Q: The target is the AP complex sigma subunit from Cunninghamellaceae: MISFVLIVNKTCQTRFAKYYTSKLSEDLPSFEHALGKKCVGRPQHHCLFFHYEGFDIVYRPYASLYVIVGSPADQENEFGVLEWIQLFVESMDIYFDKVTELDFVYQLEKVHMIMEEILPKGILGESNQERILEPLSQLQETPFESRS

The starting minibinder is: SLTMLMRRLFREAQRARSAGDAEGLEDVLRRFQEAVARGELASVDPDHLEEFDEMAPVLIERIKAQQ

Structure prediction before any mutation:
């Protein structure tokens, strides 16, 4: 089970945060900034993982953003988390037609909708990538399909 | 952009990680490195090649430490 998804920009400002556990720091802004700073400060090699304060962290830089996923230590397959991050960024690009940081600022509700479709209740139990992507394809087509 | 070979190698790595199979993951890493050397993954995003090359050795050591 995933504990949180955090997305920060290059200055470690939070652009998205979703928590699936209540057992985190009482000062979430400080936690988010510190974790973001650690990810942004790592070498330019992508898609690294590390331990951070009892969590297994898998992250990926994406455009001007960093997608950061935390799970309890030794609970999730790091390759599976990485695949989920790839699914998430691809889904965002499909929905927003090449997503930008401004989409997180102005369309955050839609980002939450997509997150709920691809990570319901923080569970990576959905192993069929095609099945996960099918609802997102309908989101892209719904306004266009309803006109024809 | 992943090739069918890269997708297969990644799936095998996932299975080895889930099974706690350090030798299996070492074999996947070796076959990955050989495929890179033969140019068989030249169409794959270099960032994806680099991330696999960095992750696999660390995960091999984690599997061994848990045994």
């Amino acid at each position: 089970m995933i504990s949180f998804v955090l997305i920060v920009n290059k200055t470690c400002q939070t652009r998205f945060a979703k928590y699936y556990t209540s057992k985190l720091s009482e000062d979430l802004p400080s936690f988010e900034h510190a974790l973001g700073k650690k990810c942004v400060g790592r070498p330019q090699h992508h898609c690294l993982f590390f331990h951070y304060e009892g969590f297994d962290i898998v992250y990926r830089p994406y455009a001007s953003l960093y997608v950061i996923v935390g799970s309890p230590a030794d609970q999730e397959n790091e390759f599976g988390v990485l695949e989920w991050i790839q699914l998430f960024v691809e889904s965002m690009d499909i929905y927003f037609d090449k997503v930008t940081e401004l989409d997180f600022v102005y369309q955050l509700e839609k980002v939450h909708m997509i997150m709920e479709e691809i990570l319901p209740k923080g569970i990576l139990g959905e192993s069929n990538q095609e099945r996960i992507l099918e609802p997102l394809s309908q989101l892209q087509e719904t306004p266009f399909e309803s006109r024809s | 952009s992943l090739t069918m070979l890269m997708r297969r190698l990644f799936r095998e790595a996932q299975r080895a990680r889930s099974a706690g199979d350090a030798e299996g993951l070492e074999d996947v890493l070796r076959r990955f490195q050989e495929a890179v050397a033969r140019g068989e993954l030249a169409s794959v995003d270099p960032d994806h090649l680099e991330e696999f090359d960095e992750m696999a050795p660390v995960l091999i050591e984690r599997i061994k430490a848990q045994q």

A: All structures and effects on binding here are predictions from modelled interfaces, not measurements.

Q: What does E50G do in the binder's third helix?

A: It ranks about the same, so the starting design remains the current lead. Glycine gives up glutamate's hydrogen bond and packing with target H45, while binder H48 picks up target Q86 and binder E54 meets target H46. The H45 contact seems dispensable, or easily offset.

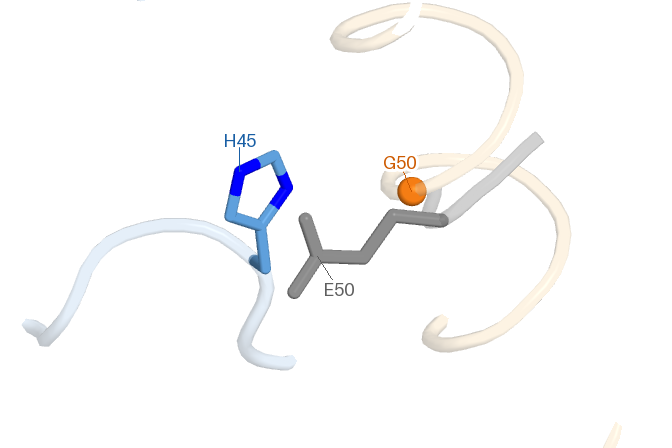
E50G beside target H45, with the old side chain gray, the new one orange and target residues blue. Dashes in these pictures mark polar contacts in a single prediction; the discussion ignores those that don't recur across predictions.

Q: What about Q14E and R17T in helix 1, together with R62E in helix 3?

A: The mutant is predicted to diminish binding and has no reliable placement. Binder Q14 hydrogen-bonds to target E83, R17 forms a salt bridge with target E78, and R62 with target D56 and E78. Adding negative charge near these acids plausibly causes repulsion, though no single substitution can be blamed.

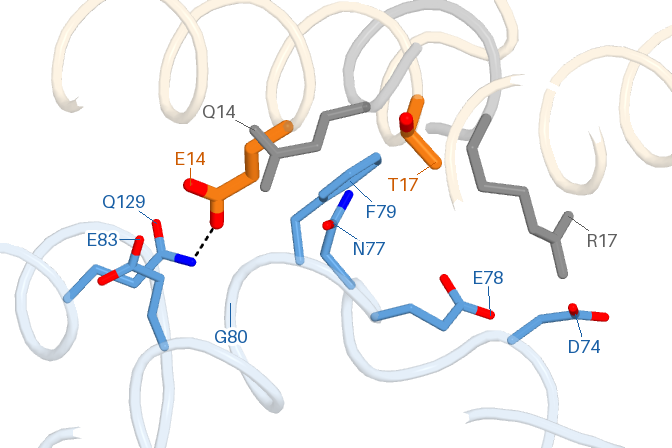
Q14E and R17T near target N77, E78, F79 and E83.

Q: And E50D?

A: The ranking is essentially unchanged, and E50 stays. The shorter aspartate still hydrogen-bonds to target H45 and rests against it.

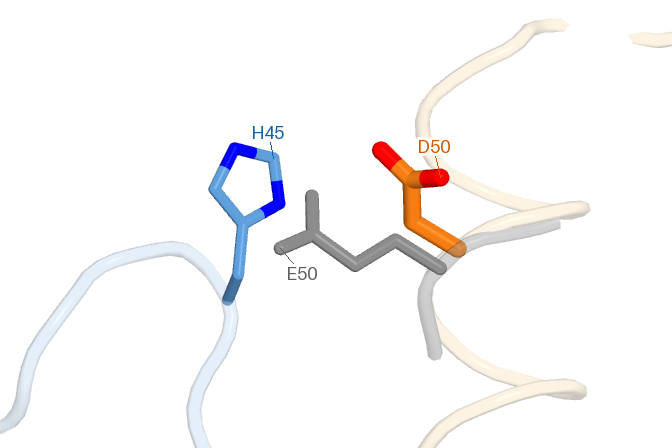
E50D beside target H45.

Q: How does L59N in helix 3 fare?

A: It is predicted to destabilize the complex. Binder L59 nestles against target F49, E78 and F79. The mutant's position is uncertain, but a polar amide is probably a poor partner for two aromatic rings.

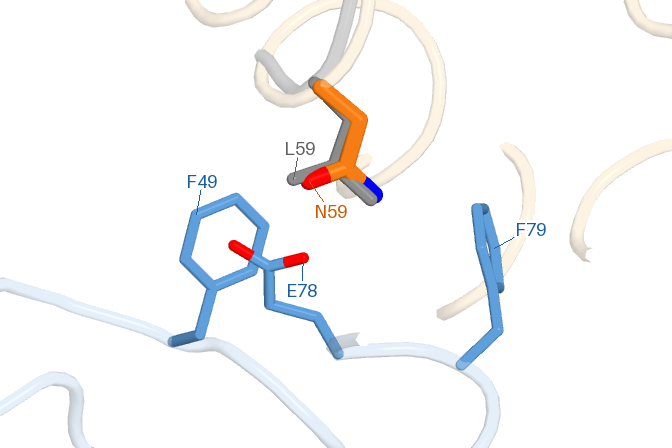
L59N overlaid on the earlier pose, with target F49, E78 and F79.

Q: What happens with A13V in helix 1?

A: It ranks worse, with no dependable binding mode. The methyl of binder A13 lies against target F79, and branched valine may need more room than this spot offers.

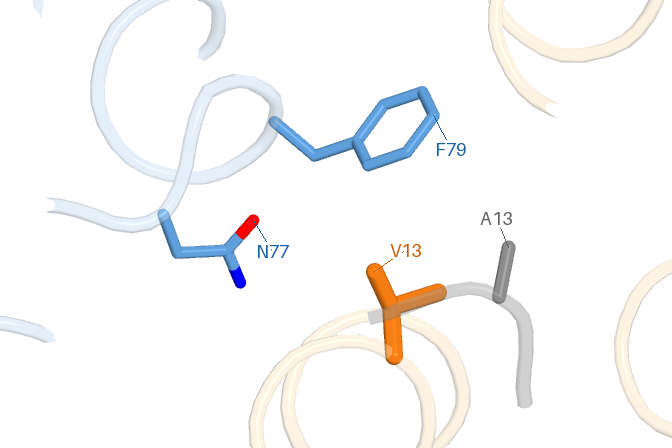
A13V near target N77 and F79.

Q: And A13L with R17Q and, in helix 3, E54D?

A: Together they are predicted to diminish binding, and the docking becomes unclear. Leucine may crowd target F79, and glutamine cannot keep arginine's salt bridge to target E78. Binder E54 only grazes target H45 and H46. Their separate effects are unknown.

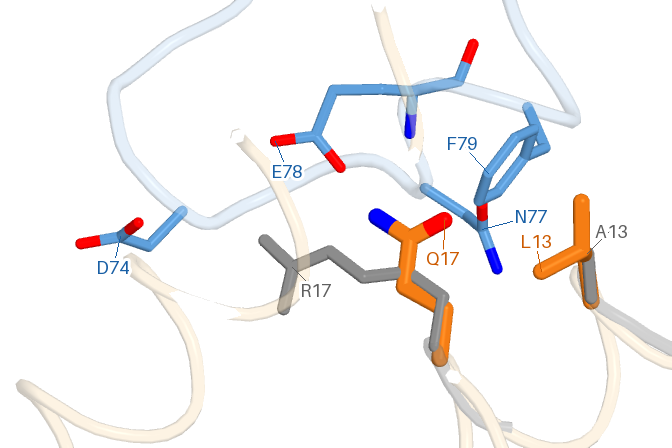
A13L and R17Q overlaid on the earlier pose, near target N77, E78 and F79.

Q: What does L59F do?

A: This mutant ranks worse and cannot be placed with confidence. Phenylalanine is hydrophobic like leucine, so the site by target F49 and F79 seems to select for shape as well.

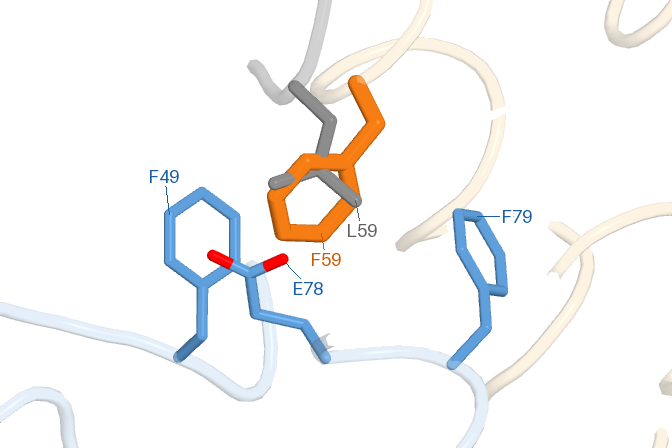
L59F with target F49, E78 and F79.

Q: How about R17S alone?

A: Predicted binding is about the same, and R17 stays. Serine loses the salt bridge to target E78 but hydrogen-bonds to target N77 and still touches F79. Elsewhere, binder D45 gains a salt bridge to target R60 as binder R62 loses one to target D56. The arginine at 17 appears replaceable.

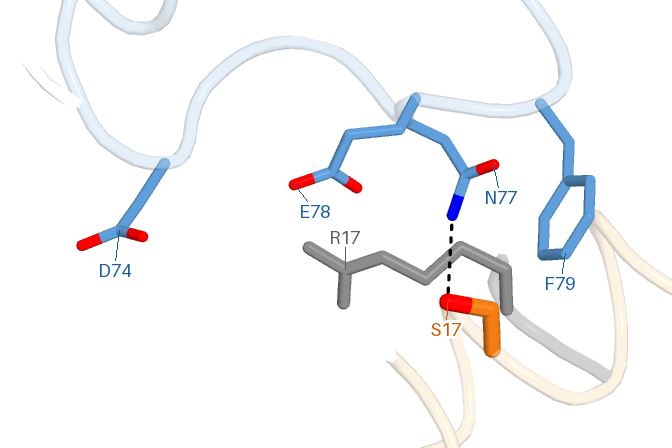
R17S near target N77, E78 and F79.

Q: And L59K?

A: Lysine is predicted to destabilize the complex, leaving its arrangement unresolved. Although target E78 is close, any attraction probably fails to repay putting a charge where leucine covers target F49 and F79.

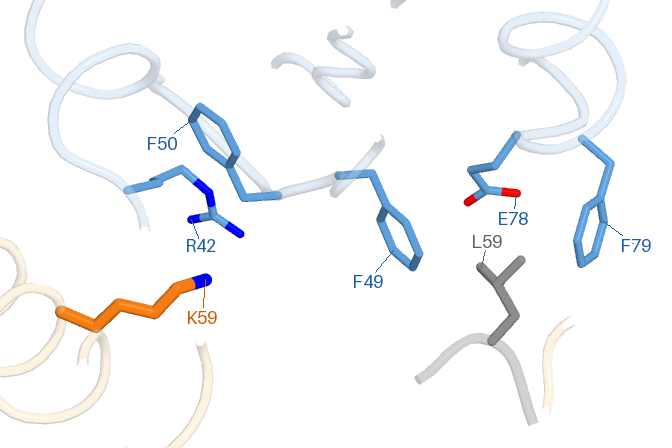
L59K overlaid on the earlier pose, with target F49, E78 and F79.

Q: What comes of R62Y?

A: It ranks worse, without a trustworthy pose. Binder R62 lies along target F49 and H51 and pairs with D56 and E78. Tyrosine has neither the charge nor the flexibility of arginine, and either could matter.

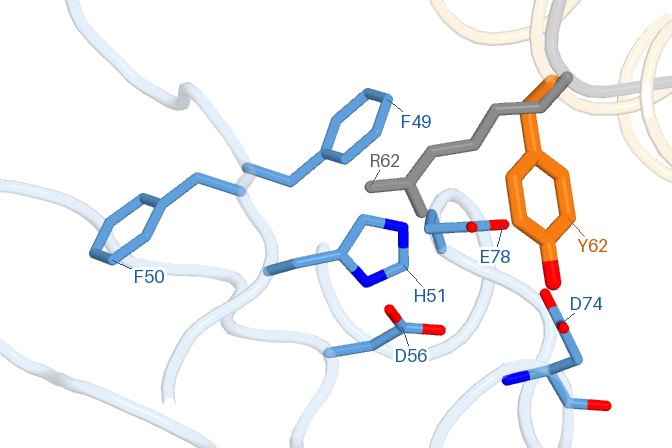
R62Y overlaid on the earlier pose, near target F49, H51, D56 and E78.

Q: What about A13R?

A: Arginine is predicted to diminish binding, and no clear docking emerges. It puts a long, charged side chain where only a methyl meets target F79, which probably disrupts the fit.

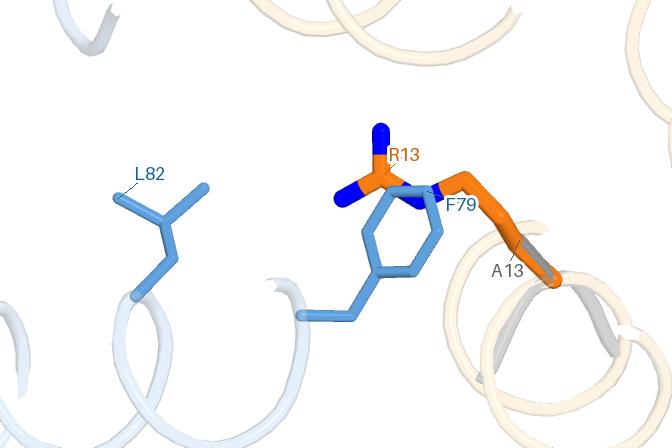
A13R overlaid on the earlier pose, with target F79 and L82.

Q: And A13W?

A: This too ranks worse, with its placement in doubt. Tryptophan could in principle stack with target F79, but every larger residue tried here fares worse than alanine, suggesting a lack of space.

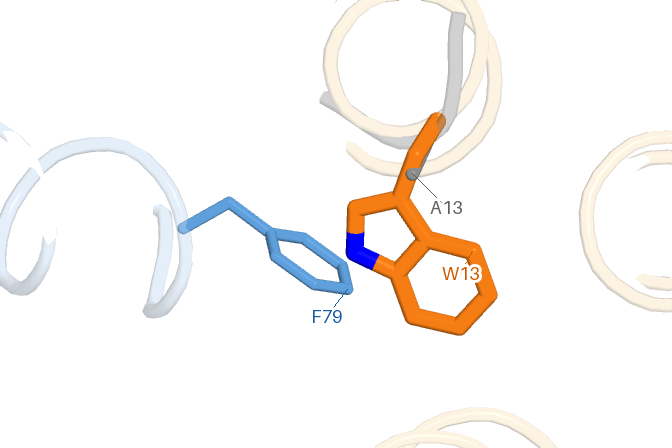
A13W overlaid on the earlier pose, beside target F79.

Q: How does D47S in helix 3 compare?

A: It ranks level with the starting design, which is still the current lead. Neither aspartate nor serine holds a lasting contact with the target, and the shifts elsewhere apparently balance out.

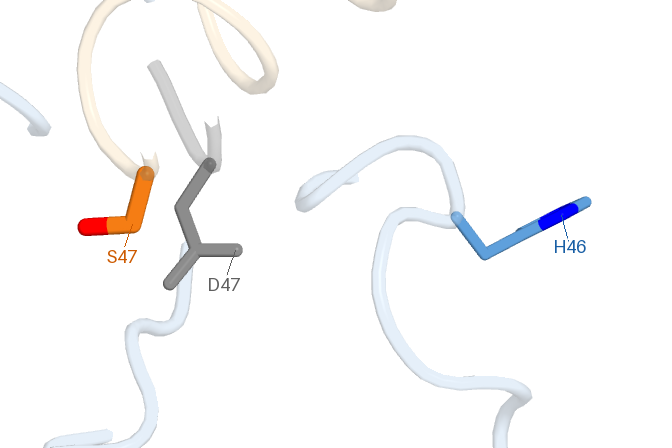
D47S near target H46.

Q: What does H48F do, one position along?

A: It is predicted to boost binding and becomes the current lead. Histidine's hydrogen bond to target R60 gives way to a ring lying against target L82, E83 and Q86, likely a better cover for this helical surface. Binder D45 now pairs with target R60, and binder S1 makes a backbone hydrogen bond to target E90. Binder R62 loses both salt bridges, so those seem inessential here.

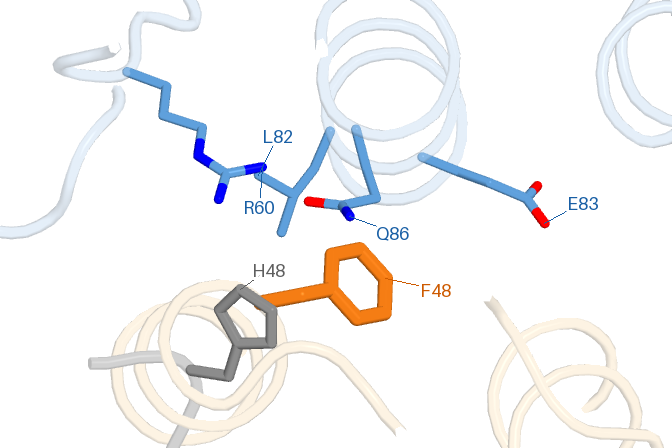
H48F with target R60, L82, E83 and Q86.

Q: And F10N in helix 1, on that background?

A: The mutant ranks far better and takes over as the current lead. Phenylalanine leans on target F79, L82 and E83, whereas asparagine hydrogen-bonds to the backbone of F79. Binder R11 also gains a salt bridge to target E83. A small amide may satisfy the backbone while easing crowding near binder F48, which touches L82 and E83 too.

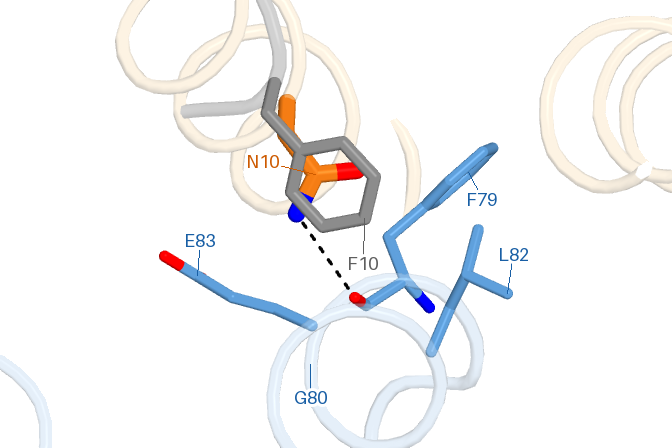
F10N with target F79, G80, L82 and E83.

Q: What happens with M55W in helix 3?

A: It is predicted to destabilize the complex severely, so M55 stays. Flexible methionine fits among target F49, E78, F79 and L82. The mutant has no credible pose, probably because a rigid double ring is too bulky there.

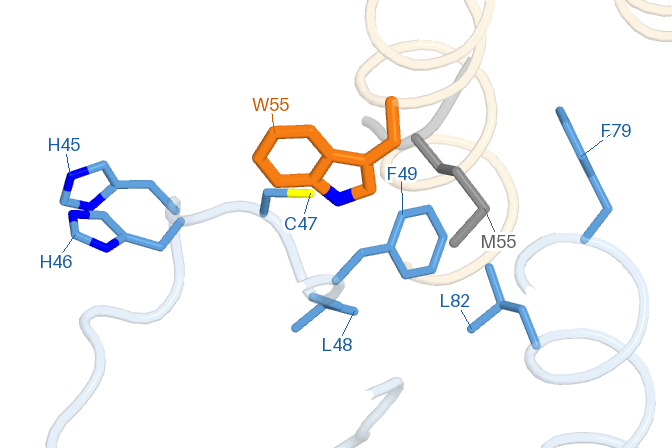
M55W near target L48, F49, F79 and L82.

Q: How does E51D in the same helix fare?

A: It ranks better and is the new current lead. Aspartate keeps the salt bridge to target R60 and the contacts with target L48 and L82, but no longer lies along R60. Binder F48 gains contact with target E83, while binder R11 loses its bridge to it. A shorter side chain may hold the charge pair with less loss of freedom.

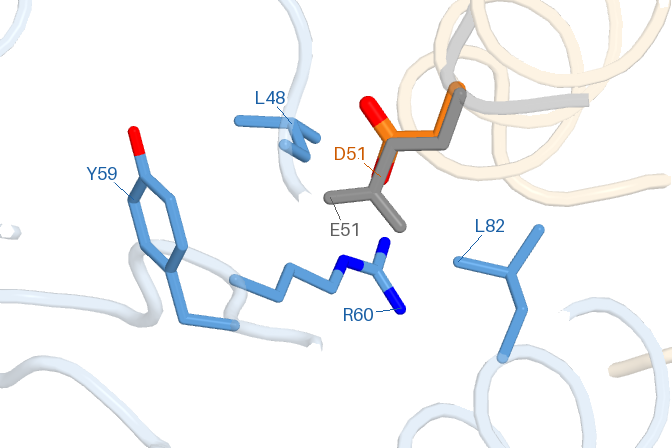
E51D with target L48, R60 and L82.

Q: What about L9F in helix 1, with E50Q and P57K in helix 3?

A: The trio is predicted to stabilize the complex, and all three join the current lead. Glutamine settles against target H45, which glutamate now only brushes. Binder R7 gains a salt bridge to target E83, and binder N10 trades a hydrogen bond to E83 for packing. Positions 9 and 57 make no consistent target contact before or after. Replacing proline might steady the helix, but the credit cannot be assigned.

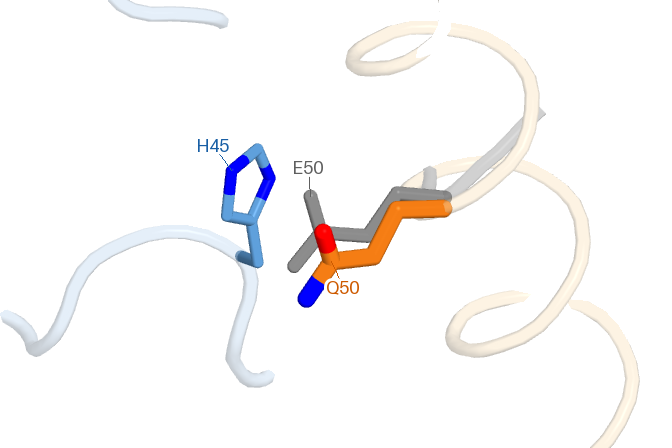
E50Q beside target H45.

Q: And S1A at the N-terminus, L25Q in helix 2 and L59F together?

A: This mutant ranks far worse and is set aside. Binder position 1 loses its backbone hydrogen bond to target E90, and glutamine at 25 gives up leucine's contact with target F79. Binder Q14 loses its backbone bond to target N77 and its contacts with F79 and G80. F59 keeps leucine's partners, though it ranked worse alone earlier. Looser packing around F79 is a plausible cause, but no substitution is isolated here.

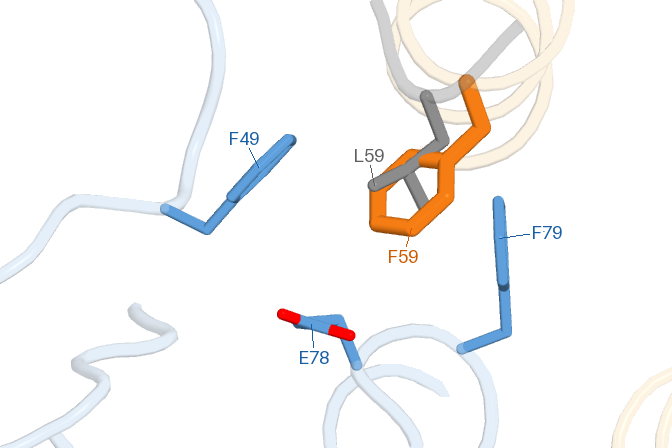
L59F with target F49, E78 and F79.

Q: Which design is best overall?

A: The one carrying L9F, F10N, H48F, E50Q, E51D and P57K, which ranks far better than the start and has a confidently predicted interface. Its sequence is: SLTMLMRRFNREAQRARSAGDAEGLEDVLRRFQEAVARGELASVDPDFLQDFDEMAKVLIERIKAQQ

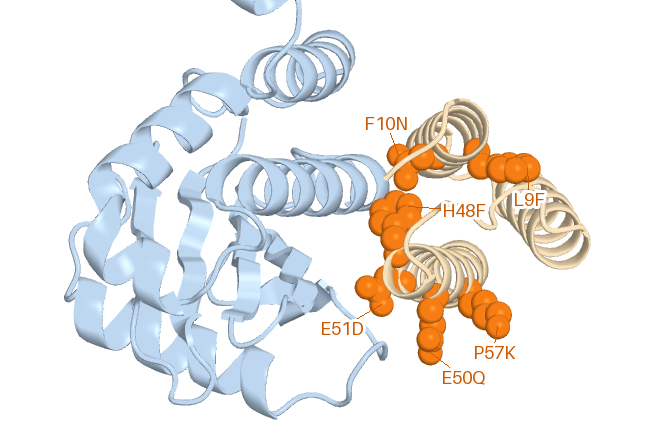
The whole complex, with the target pale blue, the binder pale orange and side chains that differ from the start as orange spheres.

Q: What does this target want from a binder?

A: The predictions favor a close fit around target F79 and neighboring F49 and L82. On the binder, that means a tiny alanine at 13, flexible methionine at 55 and leucine at 59, supported by L25 and F52. They also favor a small amide at 10 for the F79 backbone, an aromatic ring at 48 against target L82, E83 and Q86, and a short acid at 51 for target R60. Binder Q14, R17 and S18 engage target N77, while binder R7 and R17 pair with target E83 and E78.

Binder positions 17, 47 and 50 tolerate the single substitutions tried. The predictions argue against enlarging 13 or 55, putting polar, charged or aromatic residues at 59, or placing tyrosine at 62. Adding negative charge opposite the target's acidic residues also looks unfavorable, though that evidence comes only from a combined mutant.